# Tuning a nanobody against a quinone oxidoreductase

The target is the FMN dependent NADH:quinone oxidoreductase from Sphingomonadales.

Target sequence: MSERLLHVIGSPRGERSRSVKVAERLIEGLVAASPGASVETLNVCSAQLPALTGPVIEGRYALIEGREVADEVRAAWAQIGEAVAHFLSFDTIVFSVPMWNFGIPWQLKQYIDTITQPGMAFRVSETGVEGLGAGKRAILVASGALDIRAGTPGGELDHQVRFMQAWLGFIGITDVHVVHLRPTYGPPEAVEAAMAEAYASAEALVSDLSRASRV

Starting nanobody, numbered sequentially: QVQLVESGGGSVQAGGSLRLSCAASGSTRFIFRYGWFRQAPGKEREGVAALRAVLGIKYYADSVKGRFTVSLDNAKNTVYLQMNSLKPEDTALYYCAADTPRFGGGNAFEGFDYWGQGTQVTVSA

Backbone model:
């Protein structure tokens, strides 16, 4: 049984990003603990995602009903479907998420909006909404320039991890883990300590997850 | 309808570099993946590199990892294969391929619908 991992990079800085470096250390550990595991990397800032324009959105109903739509609209929905199927093909998703204006970068939000589609990432029925990501694991490597924590002044401003957890839960992914990297701005010793703590947390998480798999 | 035209092939000495180009025309809005394949005399055609057009994810055969790079210029509908550190074993007819949307998965080198005519790459010892 070969685990398939997806590394979703939500940073335009790519491999130079501190959250990406921490995520890579974590993924290296997960792969070492799982023979035959594979890793794909998606940088959402480099993707050419279709714009969710008014015509594209309105065209969803036309397509469901078998009516004709413009080629551009049909191509956009085929591209959306391919992106959703790709995401759902992985067992573990590791997100590198910097905090932008207390939330997530807009490019990551665009990817999330693209793949979070009814009948694809979740299902609506008489009993409610069912996420189609059940059985998957998500790991968030969440970085921030400021050290914002629950229970501290400013802790209520965290719309980064809170949003990601809410979204993942909505699509049925409840096995969610967080590695914090904060602060990434300020005195050099504070930033170095944050990196060291994040690496230690990532290593501890790998150990915990590997031990659970052996049960 | 998609048409693919390769260019950039030629002869080089071992250790040299070449860049192949593949210009796509026609219904290019519907291309999901581009692929580069090669066929050496007496051998079966094999996948070399592939790229998802929307997501930008790249795939490589083990034999070319670290030496070859695939890229896409969306504005020109042109995919490239940069081949560095070429070896005599890389001598082959190189084909560009493209795939259109379909439901269901497949490996990175299966299910391509459209093919170019090929461009020859010859690497001398």
């Amino acid at each position: 049984m070969s685990e398939r991992l997806l590394h979703v990079i939500g940073s335009p800085r790519g491999e130079r990003s501190r959250s990406v470096k921490v995520a890579e250390r974590l993924i290296e550990g997960l792969v070492a603990a799982s023979p035959g595991a594979s890793v794909e990397t998606l940088n959402v800032c480099s993707a050419q995602l279709p714009a969710l324009t008014g015509p594209v959105i309105e065209g969803r109903y036309a397509l469901i009903e078998g009516r004709e739509v413009a080629d551009e609209v049909r191509a956009a929905w085929a591209q959306i479907g391919e992106a959703v199927a790709h995401f759902l093909s992985f067992d573990t998703i590791v997100f590198s998420v910097p905090m932008w204006n207390f939330g997530i970068p807009w490019q990551l939000k665009q990817y999330i909006d693209t793949i979070t589609q009814p009948g694809m990432a979740f299902r609506v029925s008489e009993t409610g909404v069912e996420g189609l990501g059940a059985g998957k694991r998500a790991i968030l490597v969440a970085s921030g320039a400021l050290d914002i924590r629950a229970g501290t002044p400013g802790g209520e401003l965290d719309h980064q991890v809170r949003f990601m957890q809410a979204w993942l839960g909505f699509i049925g992914i409840t096995d969610v883990h967080v590695v914090h990297l904060r602060p990434t701005y300020g005195p050099p010793e504070a930033v170095e300590a944050a990196m060291a703590e994040a690496y230690a947390s990532a290593e501890a998480l790998v150990s915990d997850l590997s031990r659970a798999s052996r049960v | 309808q998609v048409q693919l035209v390769e260019s950039g092939g030629g002869s080089v000495q071992a250790g040299g570099s070449l860049r192949l180009s593949c210009a796509a025309s026609g219904s290019t809005r519907f291309i999901f993946r581009y692929g580069w394949f090669r066929q050496a005399p007496g051998k079966e055609r094999e996948g070399v590199a592939a790229l998802r057009a929307v997501l930008g994810i790249k795939y490589y055969a083990d034999s070319v990892k670290g030496r070859f790079t695939v890229s896409l210029d969306n504005a020109k509908n042109t995919v490239y294969l940069q081949m560095n550190s070429l070896k005599p074993e890389d001598t082959a007819l190189y084909y560009c391929a493209a795939d259109t949307p379909r439901f269901g998965g497949g490996n990175a080198f299966e299910g391509f619908d459209y093919w170019g005519q090929g461009t020859q790459v010859t690497v001398s010892a």

All structures and binding effects here are computed predictions, not measurements.

## CDR1 and the target's helical surface

Would a variant with methionine in place of Phe30 and phenylalanine in place of Pro101 bind less well than the template, our best design so far? In CDR1, Phe30 rests against the target's Asp71, Arg74 and Ala75, while Pro101 in CDR3 touches its Ala78. Yes, far less well, by prediction. No reliable pose emerges, and neither edit can be singled out.

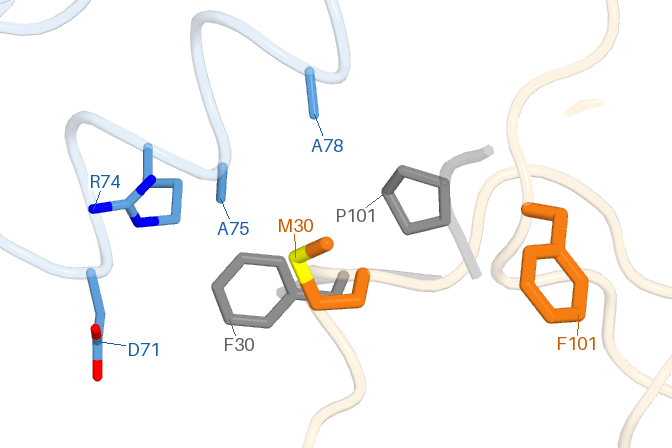
Methionine 30 and phenylalanine 101 (orange) replace the old side chains (gray) near the target's Asp71, Arg74, Ala75 and Ala78 (blue). Dashes in these pictures mark polar contacts in a single prediction; only those that persist from model to model count as bonds in the text.

Would tryptophan in place of Phe30, alone on that same helical patch, be preferred? No, the template is predicted to bind better. The variant's placement is uncertain, but the larger ring may fit this surface poorly.

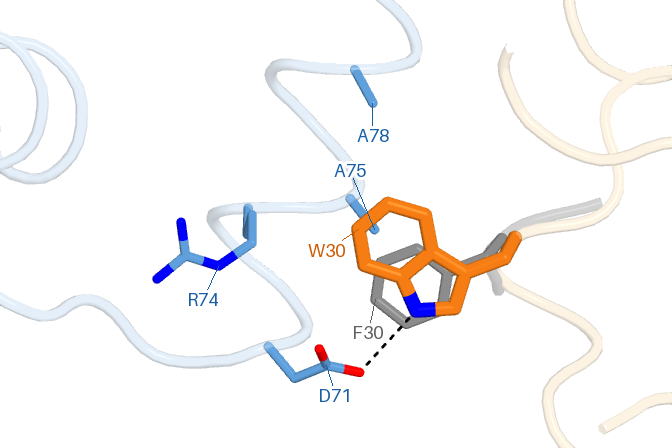
Tryptophan replaces Phe30 beside the target's Asp71, Arg74, Ala75 and Ala78.

## Around the target's Glu82 and His86

Will leucine in place of Phe32 and tyrosine in place of Arg52 strengthen binding? Phe32 in CDR1 lies on the target's Ala78 and Glu82. Arg52 in CDR2 forms a salt bridge with Glu82 and leans on the target's His86. No, predicted binding is much weaker. There is no dependable pose, though losing the charge opposite Glu82 is a plausible cause.

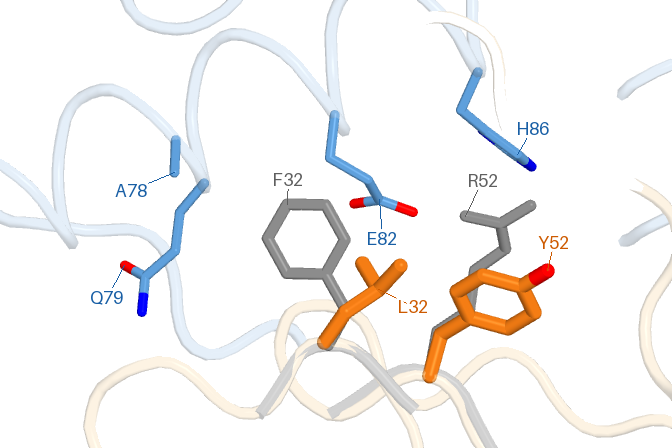
Leucine 32 and tyrosine 52, laid onto the template's pose, appear with the target's Ala78, Gln79, Glu82 and His86.

What's the verdict on leucine in place of both Phe32 and Arg52, the same neighbours of the target's Glu82? Unfavorable, with far weaker predicted binding. The pose is again unresolved. Leucine cannot form a salt bridge either, but the paired edits leave that explanation unproven.

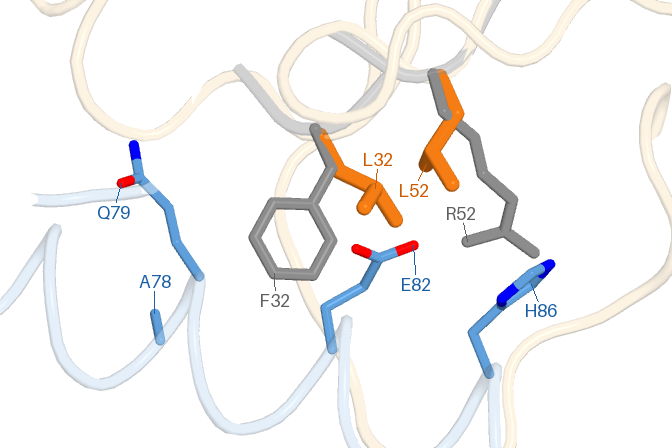
Leucines 32 and 52, laid onto the template's pose, appear with the target's Ala78, Gln79, Glu82 and His86.

Would leucine in place of Phe32, with histidine in place of Leu55, bind less well? Leu55 in CDR2 nestles against the target's Leu42, Ala83 and His86. Yes, the prediction is much worse. No clear pose forms, and a polar ring may be unwelcome on this largely nonpolar patch.

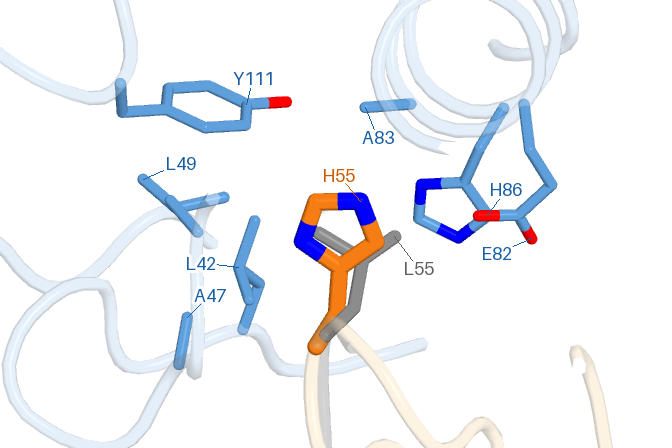
Histidine replaces Leu55, laid onto the template's pose near the target's Leu42, Ala83 and His86.

Would arginine in place of Phe32 and phenylalanine in place of Tyr59 be preferred? Phe32 covers the target's Ala78 and Glu82, and Tyr59 in CDR2 hydrogen-bonds to its Glu40. No, the template is predicted to bind far better. Without a trustworthy pose, either the added charge or the missing hydroxyl could be responsible.

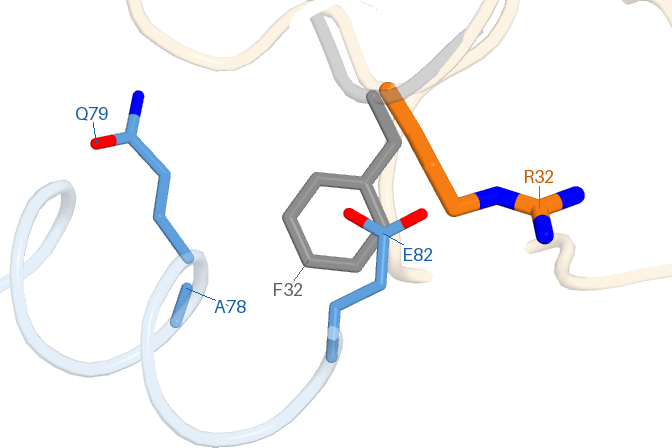
Arginine replaces Phe32 near the target's Ala78, Gln79 and Glu82.

Will leucine in place of Phe32 and proline in place of Gly106 strengthen binding? Unlike Phe32, Gly106 in CDR3 has no lasting contact with the target. Yes, predicted binding is stronger, and this variant becomes the template. Leu32 sits on the target's Gln79 and Glu82, Pro106 grazes its Arg4, and the binder's Arg29 gains contact with the target's Asp71. Leucine may fit the helix better, or proline may stiffen the loop. Since Leu32 works here, its earlier partner edits look more suspect.

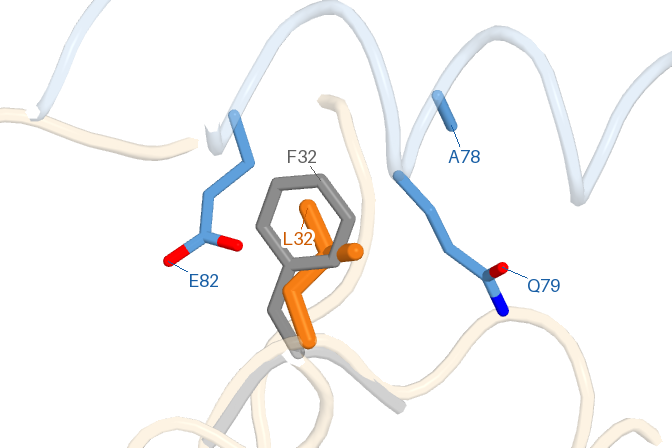
Leucine replaces Phe32 beside the target's Ala78, Gln79 and Glu82.

## CDR1, CDR3 and the edges of the site

What's the verdict on glycine in place of Phe30 and glutamate in place of Pro101? These positions cover the target's Asp71, Arg74, Ala75 and Ala78. Unfavorable: predicted binding weakens. Neither new residue holds a contact, and the binder's Arg29 slips off the target's Asp71 and Ala75. Leu32 picks up the target's Ala78, apparently too little to replace the lost packing.

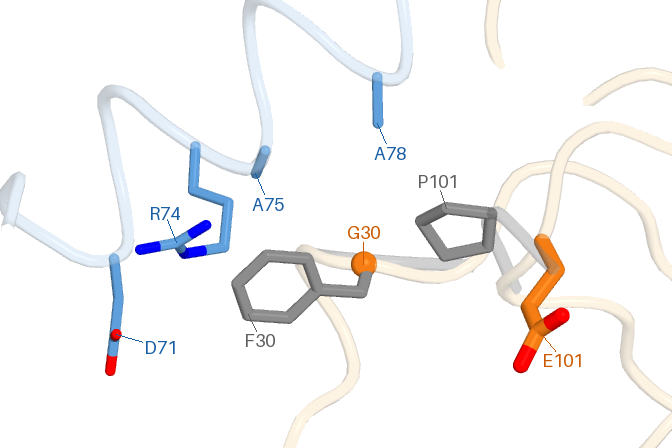
Glycine 30 and glutamate 101 appear with the target's Asp71, Arg74, Ala75 and Ala78.

Would leucine in place of Phe30 and aspartate in place of Tyr59 bind less well? Phe30 lies on the target's helix at Asp71, Arg74 and Ala75, and Tyr59 bonds to its strand residue Glu40. Yes, far less well in the prediction. The pose is uncertain. Aspartate might repel Glu40, and leucine might be a poor substitute for the flat ring.

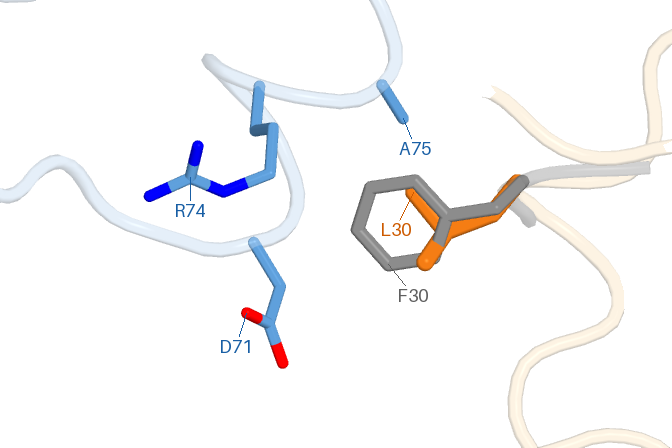
Leucine replaces Phe30 near the target's Asp71, Arg74 and Ala75.

Would proline in place of Arg102, a CDR3 residue with no persistent target contact, be preferred? Yes, it is predicted to bind better and becomes the template. Pro102 makes no stable contact either, but neighbouring Phe103 now reaches the target's Ala85 and His86, while the binder's Arg29 loses a salt bridge to the target's Glu72. Proline restricts the backbone, which may help present the adjacent ring.

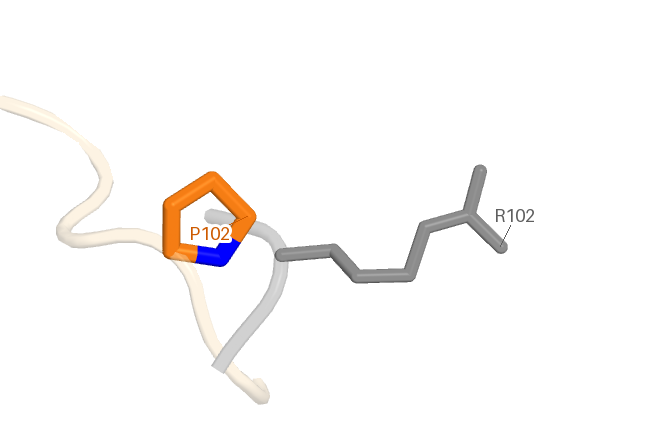
Proline replaces Arg102, with no target residue close enough to draw.

## CDR2 and its neighbours

Will lysine in place of Arg52 strengthen binding? The arginine pairs with the target's Glu82 and rests on its His86. No, predicted binding drops sharply. No convincing pose remains even though the charge is kept, suggesting that arginine's reach and flat, hydrogen-bonding tip matter too.

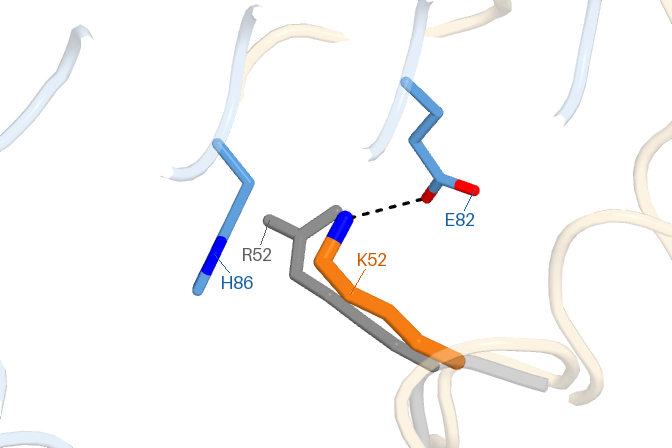
Lysine replaces Arg52 beside the target's Glu82 and His86.

What's the verdict on arginine in place of Leu32 and tryptophan in place of Leu55? Leu32 touches the target's Gln79 and Glu82, and Leu55 its Leu42, Ala83 and His86. Unfavorable, with a large predicted loss. The binder finds no definite pose. Tryptophan may crowd its patch, or arginine may suit position 32 poorly.

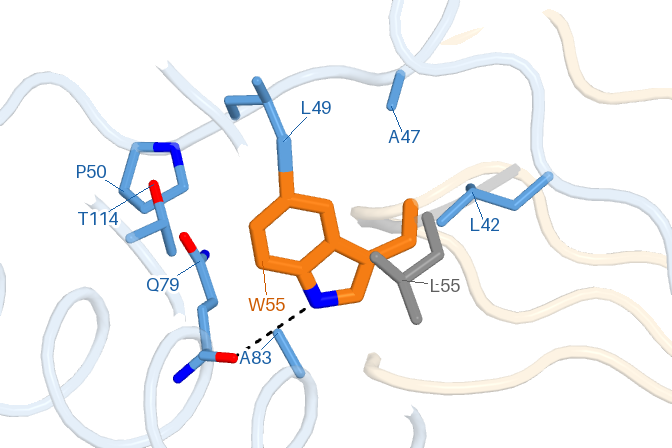
Tryptophan replaces Leu55 near the target's Leu42, Leu49, Gln79 and Ala83.

Would asparagine in place of Gly56 and tyrosine in place of Phe103 bind less well? Gly56 in CDR2 makes no regular contact, whereas Phe103 lies across the target's Glu82, Ala85 and His86. No, this variant is predicted to bind better, and it becomes the template. Asn56 hydrogen-bonds to the target's Ser46, including its backbone, while Tyr103 keeps the ring's contacts. The new bonds are a likely reason, although neither edit is tested alone.

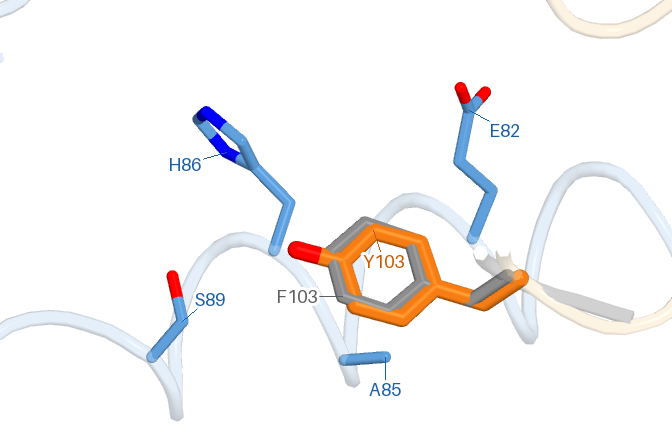
Tyrosine replaces Phe103 beside the target's Glu82, Ala85, His86 and Ser89.

## Back along CDR1

Would isoleucine in place of Arg29 and serine in place of Phe30 be preferred? In this template, Arg29 again forms a salt bridge with the target's Glu72 and touches its Asp71 and Ala75, while Phe30 keeps its usual patch. No, the template is predicted to bind much better. Ile29 loses its hold, Ser30 shifts to the target's Ala75 and Gln79, and the binder's Leu32 leaves Gln79. A new backbone hydrogen bond from Ser30 to Gln79 seems insufficient compensation.

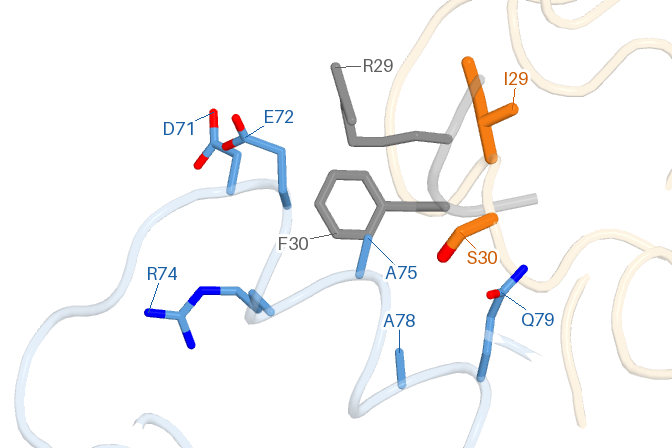
Isoleucine 29 and serine 30 appear with the target's Asp71, Glu72, Arg74, Ala75 and Gln79.

Will alanine in place of Leu32, which rests on the target's Gln79 and Glu82, strengthen binding? No, predicted binding is far weaker. Ala32 only brushes Glu82, and the binder's Arg29 and Tyr103 lose the target's Ala75 and His86, respectively. Leucine's bulk probably helps seat both loops.

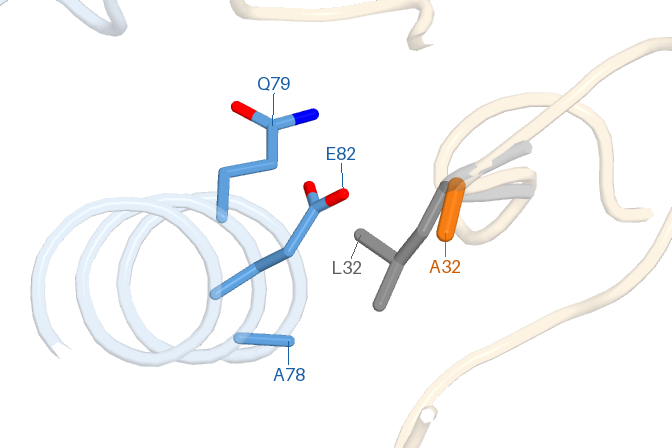
Alanine replaces Leu32 near the target's Ala78, Gln79 and Glu82.

## The whole interface

The best design carries Leu32, Asn56, Pro102, Tyr103 and Pro106. It is predicted to bind far better than the starting nanobody, with a confidently modelled interface.

Final sequence: QVQLVESGGGSVQAGGSLRLSCAASGSTRFILRYGWFRQAPGKEREGVAALRAVLNIKYYADSVKGRFTVSLDNAKNTVYLQMNSLKPEDTALYYCAADTPPYGGPNAFEGFDYWGQGTQVTVSA

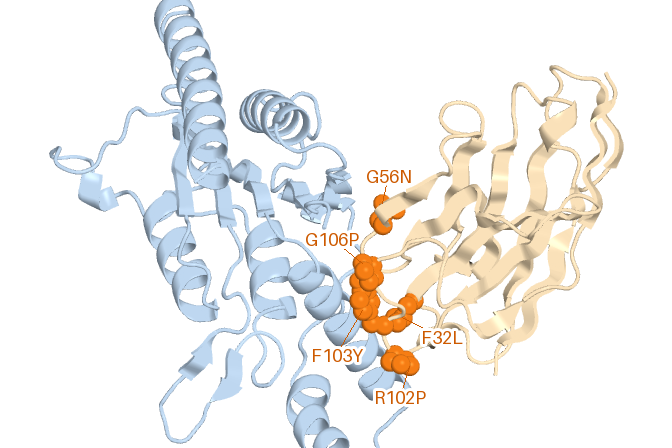
The final complex shows the target in pale blue, the binder in pale orange and the changed side chains as orange spheres.

The predictions favor a binder that covers the target's helical surface from Asp71 to His86. That means arginine at binder position 52 opposite Glu82, phenylalanine at 30 against Asp71, Arg74 and Ala75, and a substantial nonpolar side chain such as leucine at 32. In CDR3, they favor proline at 102 beside an aromatic ring at 103.

Evidence elsewhere comes from paired edits. It supports Leu55 on the nonpolar patch, Pro101 against the target's Ala78, Pro106 in the loop, and polar partners at the edges: Arg29, Asn56 and Tyr59 for the target's Glu72, Ser46 and Glu40, respectively.

By these predictions, avoid replacing Arg52, even with lysine, shrinking position 32 to alanine, or enlarging Phe30 to tryptophan. Arginine at 32 and large or polar rings at 55 are also suspect.